Biochemist: The target is an acid phosphatase from Selaginella moellendorffii. How can a 75-residue minibinder cover a site that mixes greasy and aromatic side chains with charges, without stranding polar groups away from water?

Target: MTVDQFCGIFQRNAEAANLAKGWTVPKDCIDYIGDYMTKGLYGGDVWGATLQSTKFARLFPTNPGTWIFQVDQTLLSNVPYYATRQFGALPRNSTDFDLWVQQGKAVAIKSSLDFYNELLCANWRIVLISDRSEKQREATERNLRAAGYSGWTKLILD

Starting binder: MRRRFERFREDVEDYLEDAADDGDDDDVAAIKVFQDRFVDDDDGPFPRVRVLFLVYRRGDDGRFRLVREAVFDAN

A model of the two together, with the target as the first chain:
């Protein structure tokens, strides 16, 4: 079994929730997972995930509704944060994640931004719901605008 | 894994109940594209794309009801 075969099997089992609670990315798979997150595959998966959403939204050309988005890894990319955690080989740390959030440096996920703007042009109301703390409202709104998002009807924080 | 979807779904449904009481929305579609196991004790540290796609529609009584649910791994 090659390292790539092993890491691909690991990734599939993690995605299927076949791993014991408390798992981390094996050290041999840091580069494998990092490449997934940084070299276009994650972005392509997000694009594929929005394809049906785009087709659905176009069924309501004159009487749309409200579209609700999550923020993290849906609209904003936290890849630089995950790079500091060896893309999952180190356990998550909520304090460090909160510090990353305050920096406001996340960039848009391109296919999500394109879809978001299509929804605005089609007169959908957009609501954002996030697990981020209310204390982080200013930083989050600043980051969303810097990433190219605007015009949301409501941002709901935790 | 299902716990992450349940938290987001609960937040969506809370929003929709408030919206129904205010009489504002006609139809709602909600999608969550997310990385599994980010911030929850049950989550692993590995980010990936998994889609939760929910469609709610306002019924004749003015309340939103879930009419479509899909969960996909993007890979």
């Amino acid at each position: 079994m090659t390292v790539d075969q092993f890491c691909g099997i690991f990734q599939r089992n993690a995605e299927a929730a076949n791993l014991a609670k408390g798992w981390t990315v094996p050290k041999d798979c840091i580069d494998y997972i990092g490449d997934y997150m940084t070299k276009g595959l994650y972005g392509g998966d997000v694009w594929g995930a929005t394809l049906q959403s785009t087709k659905f939204a176009r069924l309501f050309p004159t009487n749309p509704g409200t579209w609700i988005f999550q923020v993290d890894q849906t609209l904003l990319s936290n890849v630089p944060y995950y790079a500091t955690r060896q893309f999952g080989a180190l356990p998550r740390n909520s304090t460090d994640f909160d510090l990353w959030v305050q920096q406001g440096k996340a960039v848009a996920i391109k296919s999500s931004l394109d879809f978001y703007n299509e929804l605005l042009c089609a007169n959908w109301r957009i609501v954002l719901i996030s697990d981020r703390s209310e204390k982080q409202r200013e930083a989050t709104e600043r980051n969303l605008r810097a990433a190219g998002y605007s015009g949301w009807t409501k941002l709901i924080l935790d | 894994m299902r716990r992450r979807f349940e938290r987001f779904r609960e937040d969506v449904e809370d929003y929709l109940e408030d919206a129904a009481d205010d009489g504002d929305d006609d139809d709602v579609a909600a999608i969550k594209v997310f990385q599994d196991r980010f911030v929850d004790d049950d989550d692993g540290p590995f980010p990936r794309v998994r889609v939760l796609f929910l469609v709610y529609r306002r019924g004749d009584d003015g309340r939103f009801r879930l009419v479509r649910e899909a969960v996909f791994d993007a890979n």

Structural biologist: We can compare changes to the binder with the incumbent, the best design so far. All structures and outcomes here are computed, with none tested at the bench.

Biochemist: The first step is Y15F + Q35R. Binder Tyr15 lies against target Ile68, Val127 and Ile156; Gln35 grazes target Gln73. Would the modelled hold be firmer?

Structural biologist: No, it is predicted to be less firm. Phe15 keeps those partners and Arg35 skims target Thr74, so their contacts don't explain the loss.

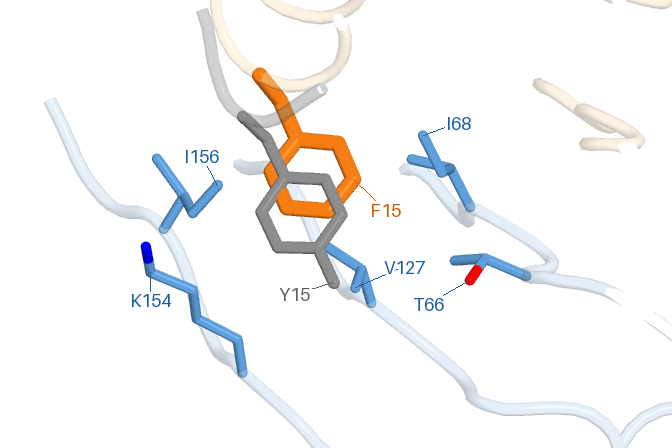
Y15F near target Ile68, Val127 and Ile156, with the old side chain gray, the new orange and target residues blue. These views use one predicted model apiece and draw its polar contacts as dashes; some don't hold up in repeat predictions, and the text doesn't count them.

Biochemist: In D27P + V51I, loop residue Asp27 has no lasting partner and Val51 brushes target Ala49. Better, worse or the same?

Structural biologist: Predicted better, so both changes stay. The binder shifts, Pro27 meeting target Phe60 and Trp124 and hydrogen-bonding backbone to backbone with Thr66. Ile51 covers target Ala49 and Thr50. Either added nonpolar contact could help.

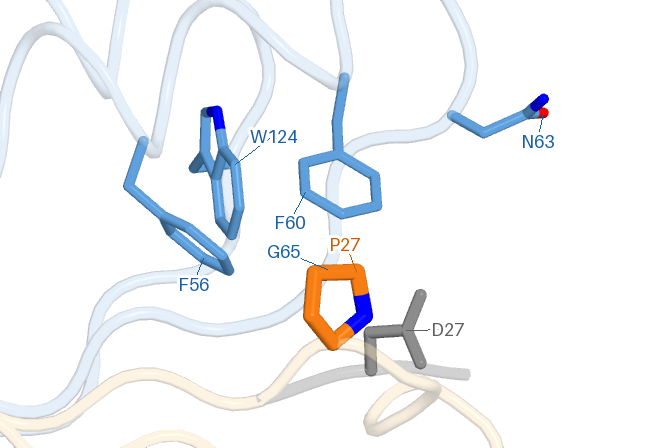
D27P near target Phe60 and Trp124.

Biochemist: Take V33E + D40F. Strand residue Val33 rests on target Thr74, with a backbone hydrogen bond; Asp40 lacks a regular partner. Can this out-bind the incumbent?

Structural biologist: No, it is predicted to fall far short, and cannot be placed reliably. Burying a carboxylate at 33 may be costly, though Phe40 could also be responsible.

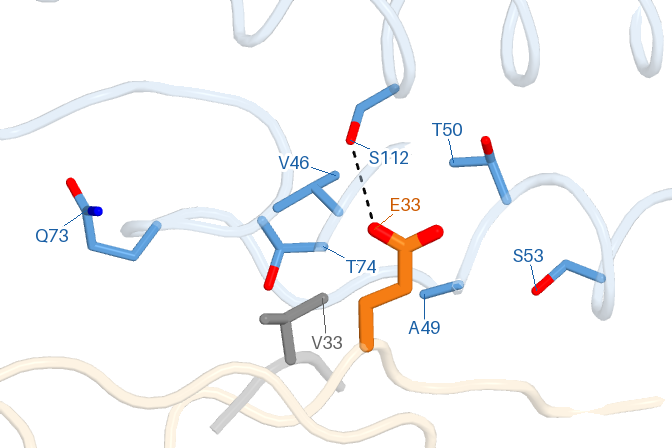
V33E near target Val46, Thr50 and Thr74.

Biochemist: With V39P + F53N, does the binder become less sticky? Val39 touches target Thr24, and Phe53 sits against target Phe56 and Trp67.

Structural biologist: Yes, far less sticky in the prediction. The binder moves, Pro39 finds no stable partner, and Asn53 hydrogen-bonds to target Ser53. Proline's constraint on the loop or lost aromatic packing might contribute.

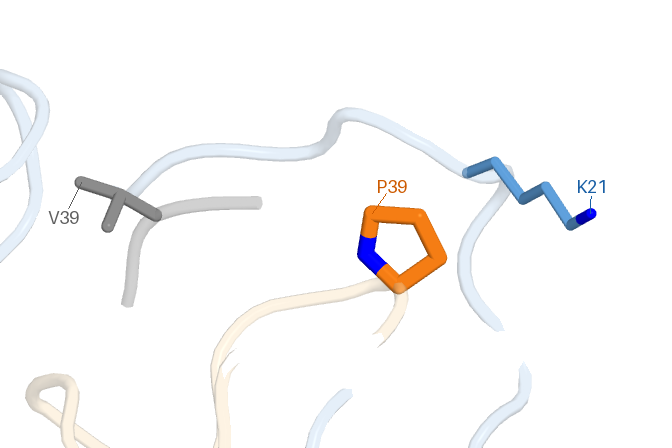
V39P near target Lys21, with the old binder overlaid on the new pose.

Biochemist: Any benefit from R57T + F72R? Arg57 grazes target Phe60, while Phe72 leans on target Gln52.

Structural biologist: No predicted benefit, no harm. In a shifted pose, Thr57 is free of the target and Arg72 just reaches its Glu15. Neither original contact seems essential.

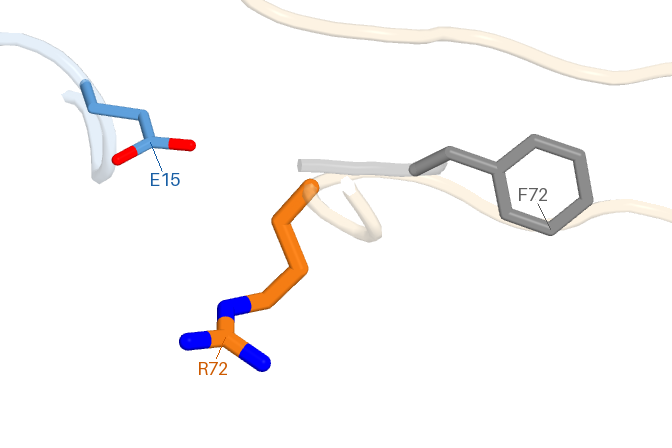
F72R near target Glu15, with the old binder overlaid on the new pose.

Biochemist: Would F38P give a firmer hold? Loop residue Phe38 currently contacts target Ala14 and Trp23.

Structural biologist: No, the expected hold is about as firm. Pro38 lies against target Trp23 and Thr24, so a smaller ring apparently suffices.

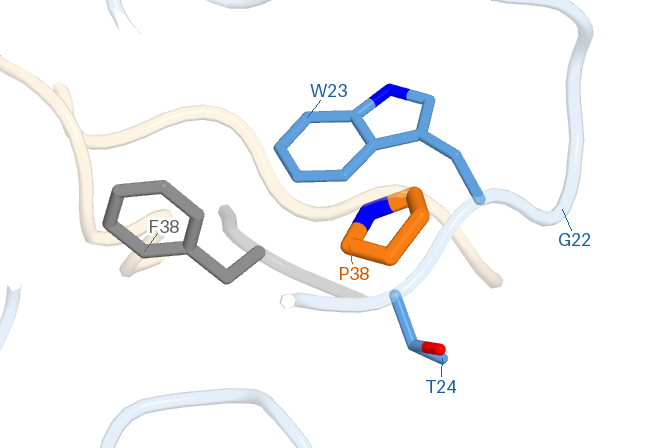
F38P near target Trp23 and Thr24, with the old binder overlaid on the new pose.

Biochemist: How does V28S + P45V compare? Val28 nestles against target Ile68, and Pro45 against target Tyr82.

Structural biologist: Predicted far worse. Ser28 only brushes target Asn63, Val45 meets target Gly88, and the displaced binder loses Pro27's backbone bond. Serine may weaken the strand's nonpolar anchoring, or valine may loosen the loop.

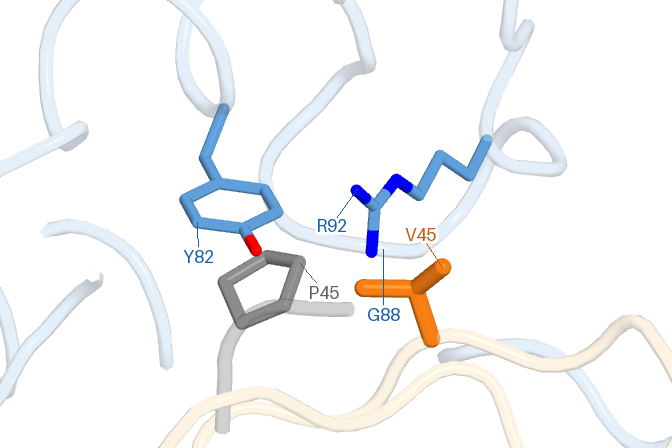
P45V near target Tyr82, Gly88 and Arg92, with the old binder overlaid on the new pose.

Biochemist: Can A29V + I31H out-bind the incumbent? Ala29 touches target Phe56 and Trp67; Ile31 touches target Trp67 and Phe69. Their backbones pair with the target's strand at Thr66, Ile68 and Gln70.

Structural biologist: Yes, it is predicted to, and both changes carry forward. The pairing survives. Val29 contacts target Phe60, Trp67 and Trp124, while His31 hydrogen-bonds to Trp67 and lies against it, Phe69 and Phe115. Valine suits strands and histidine offers a polar ring, so either may fit this aromatic patch better.

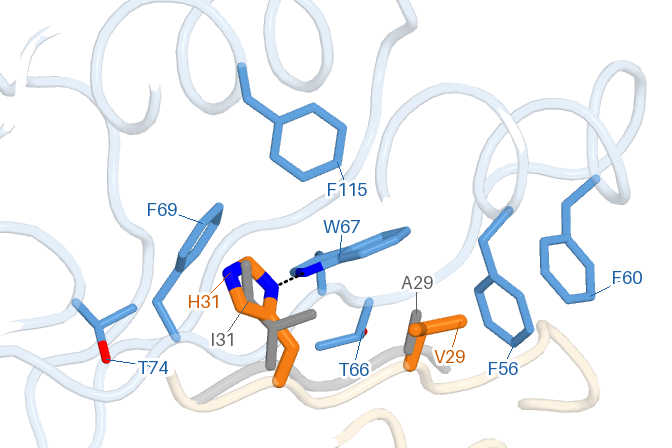
I31H and A29V near target Phe60, Trp67, Phe69 and Phe115.

Biochemist: Does D43P + A74I make it less sticky? Asp43 skims target Lys21, and Ala74 sits on target Asp45.

Structural biologist: Yes, less sticky as modelled. Pro43 grazes target Trp23, and Ile74 adds target Ala49. Extra contact brings no gain, perhaps because binder Ala30 and Phe38 lose packing elsewhere.

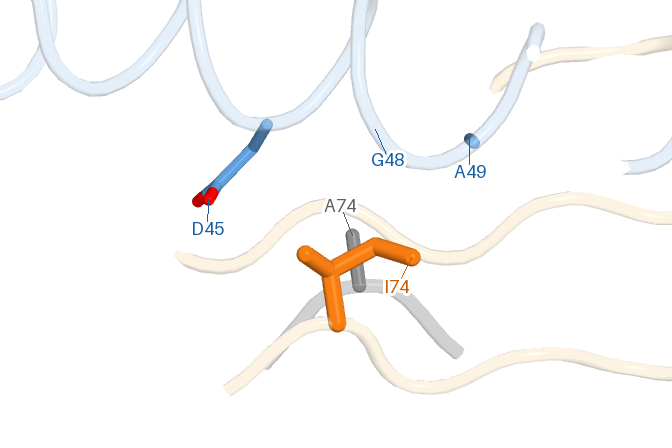
A74I near target Asp45 and Ala49.

Biochemist: Any benefit from V12F + D36V? Helix residue Val12 lightly touches target Ile68 and Ile129, as Asp36 does target Trp23.

Structural biologist: None. It is a large predicted liability, with no trustworthy placement. Phenylalanine might crowd the helix, or valine disturb the loop, but no contacts are available to decide.

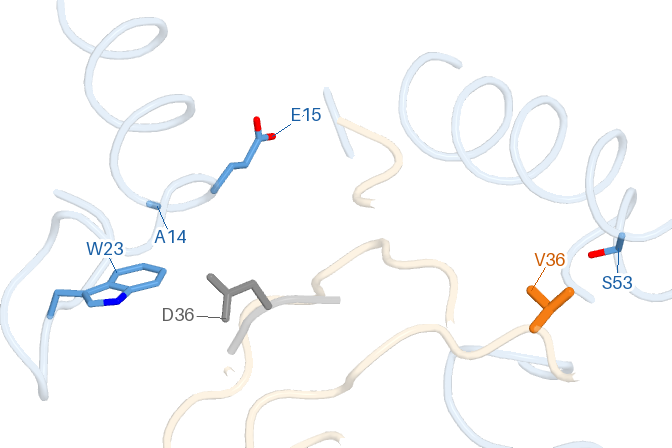
D36V near target Glu15 and Trp23, with the variant overlaid on the earlier pose.

Biochemist: Binder Asp11 sits near another negative charge, target Asp131. Would D11S tighten the hold?

Structural biologist: No, the computed hold is much the same. Ser11 removes the charge and brushes target Ile129. Perhaps water already screens the repulsion.

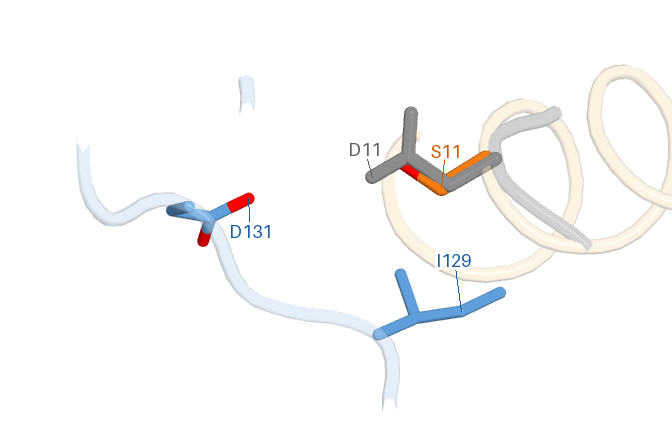
D11S near target Ile129 and Asp131.

Biochemist: Is V29S + K32N better, worse or the same? Val29 contacts target Phe60, Trp67 and Trp124 and bonds to the backbone of Thr66 and Ile68. Lys32 lies along target Gln70.

Structural biologist: Far worse, the prediction says. The binder shifts, Ser29 retains only the Thr66 bond, and Asn32 skims target Trp67 and Ile68. Both replacements favor strands less, so the pairing probably frays along with the packing.

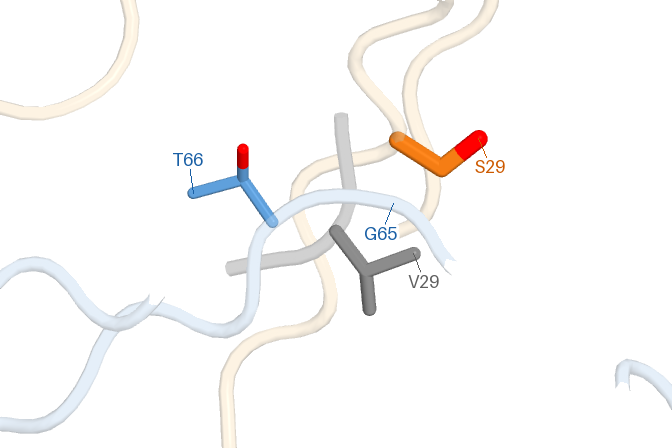
V29S near target Gly65 and Thr66, with the old binder overlaid on the new pose.

Biochemist: Can D26Y out-bind the incumbent? Asp26 makes only glancing contact with target Pro64 and Gly65.

Structural biologist: No, its predicted binding falls short. Tyr26 settles on Gly65, but binder Ala30 and Val55 lose target Ile68 and Phe60. The ring may unsettle better contacts than it makes.

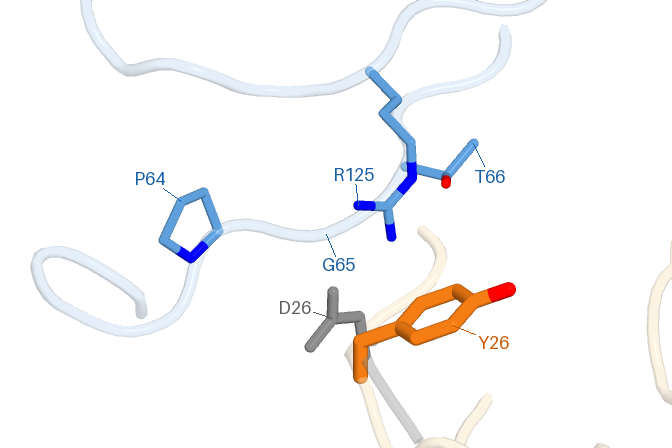
D26Y near target Pro64 and Gly65.

Biochemist: Is F8E + Y15T less sticky? Phe8 grazes target Gln70, while Tyr15 now spans target Ile68, Val127, Ile129, Lys154 and Ile156.

Structural biologist: Yes, it is expected to be far less sticky. The pose changes, Glu8 has no consistent partner, and Thr15 keeps only Ile156. Threonine looks too small for this patch, though Glu8 may share the blame.

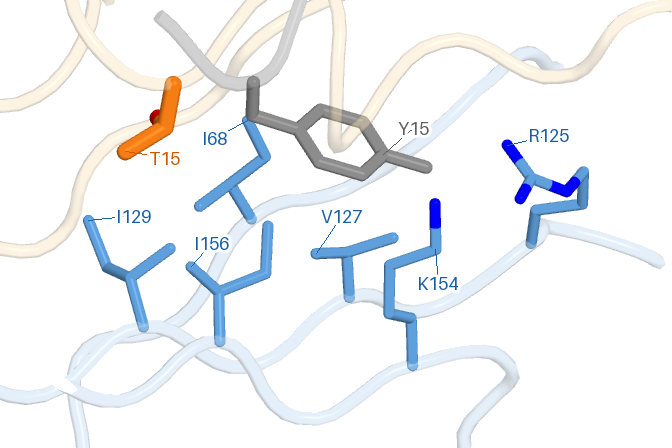
Y15T near target Ile68, Val127 and Ile156.

Biochemist: Any benefit from D11S + F53E? Asp11 still neighbors target Asp131, and Phe53 contacts target Ser53, Phe56 and Trp67.

Structural biologist: Neither benefit nor harm is predicted. Ser11 again brushes target Ile129; Glu53 hydrogen-bonds to Ser53 and keeps Trp67. Since D11S alone is neutral, position 53 apparently needs no ring, which casts suspicion on Pro39 in the earlier V39P + F53N.

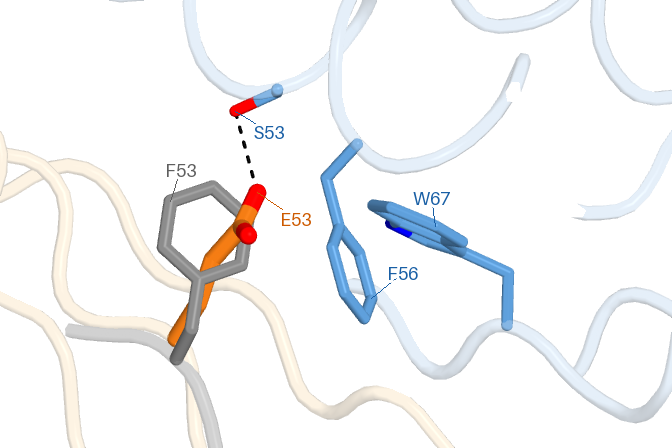
F53E near target Ser53, Phe56 and Trp67.

Biochemist: Loop residue Arg37 hardly reaches target Trp23. Would R37Y hold more firmly?

Structural biologist: Yes, it is predicted to hold more firmly and becomes the incumbent. Tyr37 fits against target Trp23, Val25 and Ile33 and hydrogen-bonds to Gln11. A ring with a polar tip probably suits this greasy spot better than a charge. Binder Asp36 also gains a salt bridge to target Arg92.

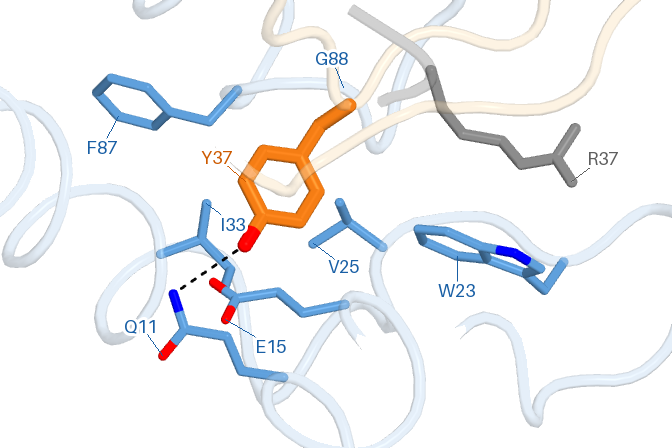
R37Y near target Gln11, Trp23, Val25 and Ile33, with the old binder overlaid on the new pose.

Biochemist: Where does Y15F + F53L stand? Tyr15 still covers the target patch from Ile68 to Lys154, and Phe53 touches target Ser53, Phe56 and Trp67.

Structural biologist: Predicted about the same, so the incumbent stays. Leu53 keeps those partners, while Phe15 retains target Ile68, Val127 and Ile156. Binder Asp21 loses salt bridges to target Arg125 and Lys154, at little apparent net cost. Tyr15's hydroxyl seems dispensable here.

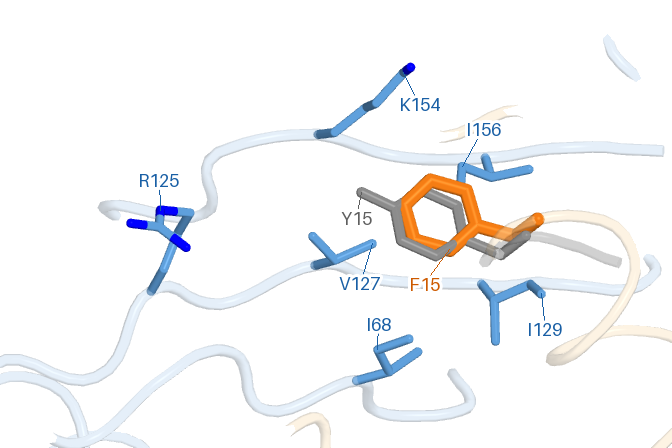
Y15F near target Ile68, Val127, Lys154 and Ile156.

Biochemist: Which design comes out best, and what does this target want?

Structural biologist: The one carrying D27P + A29V + I31H + R37Y + V51I, predicted to bind far better than the start, with a confidently modelled interface.

Final binder: MRRRFERFREDVEDYLEDAADDGDDDPVVAHKVFQDYFVDDDDGPFPRVRILFLVYRRGDDGRFRLVREAVFDAN

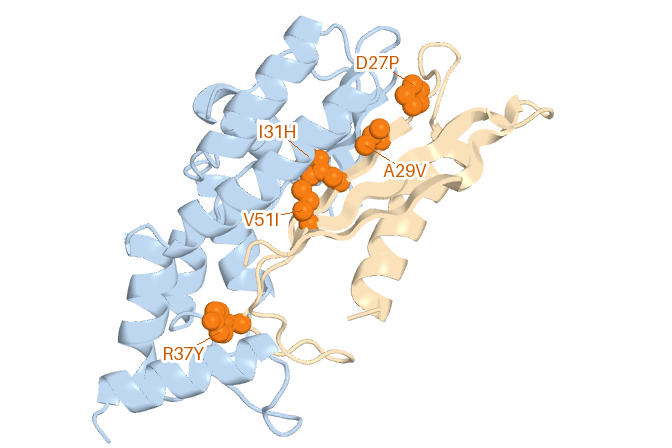
The final complex, target pale blue and binder pale orange, with side chains that differ from the start as orange spheres.

Structural biologist: The predictions favor a binder strand paired with target Thr66 to Gln70, with Pro27, Val29 and His31 facing the target's aromatic cluster and valines at 28 and 33. They favor an aromatic ring at binder position 15, over target Ile68, Val127 and Ile156, and Tyr37 beside target Trp23 and Gln11. Ile51 adds nonpolar cover on target Ala49. Only Tyr37's gain is isolated, since the other kept changes come in pairs.

Binder positions 11, 38, 53, 57 and 72 tolerate some substitution. The predictions disfavor tyrosine at 26 and, on paired evidence, serine at 28 or 29, glutamate at 33, threonine at 15 and proline at 39. Added bulk appears useful where it fills a nonpolar patch and leaves the strand pairing intact.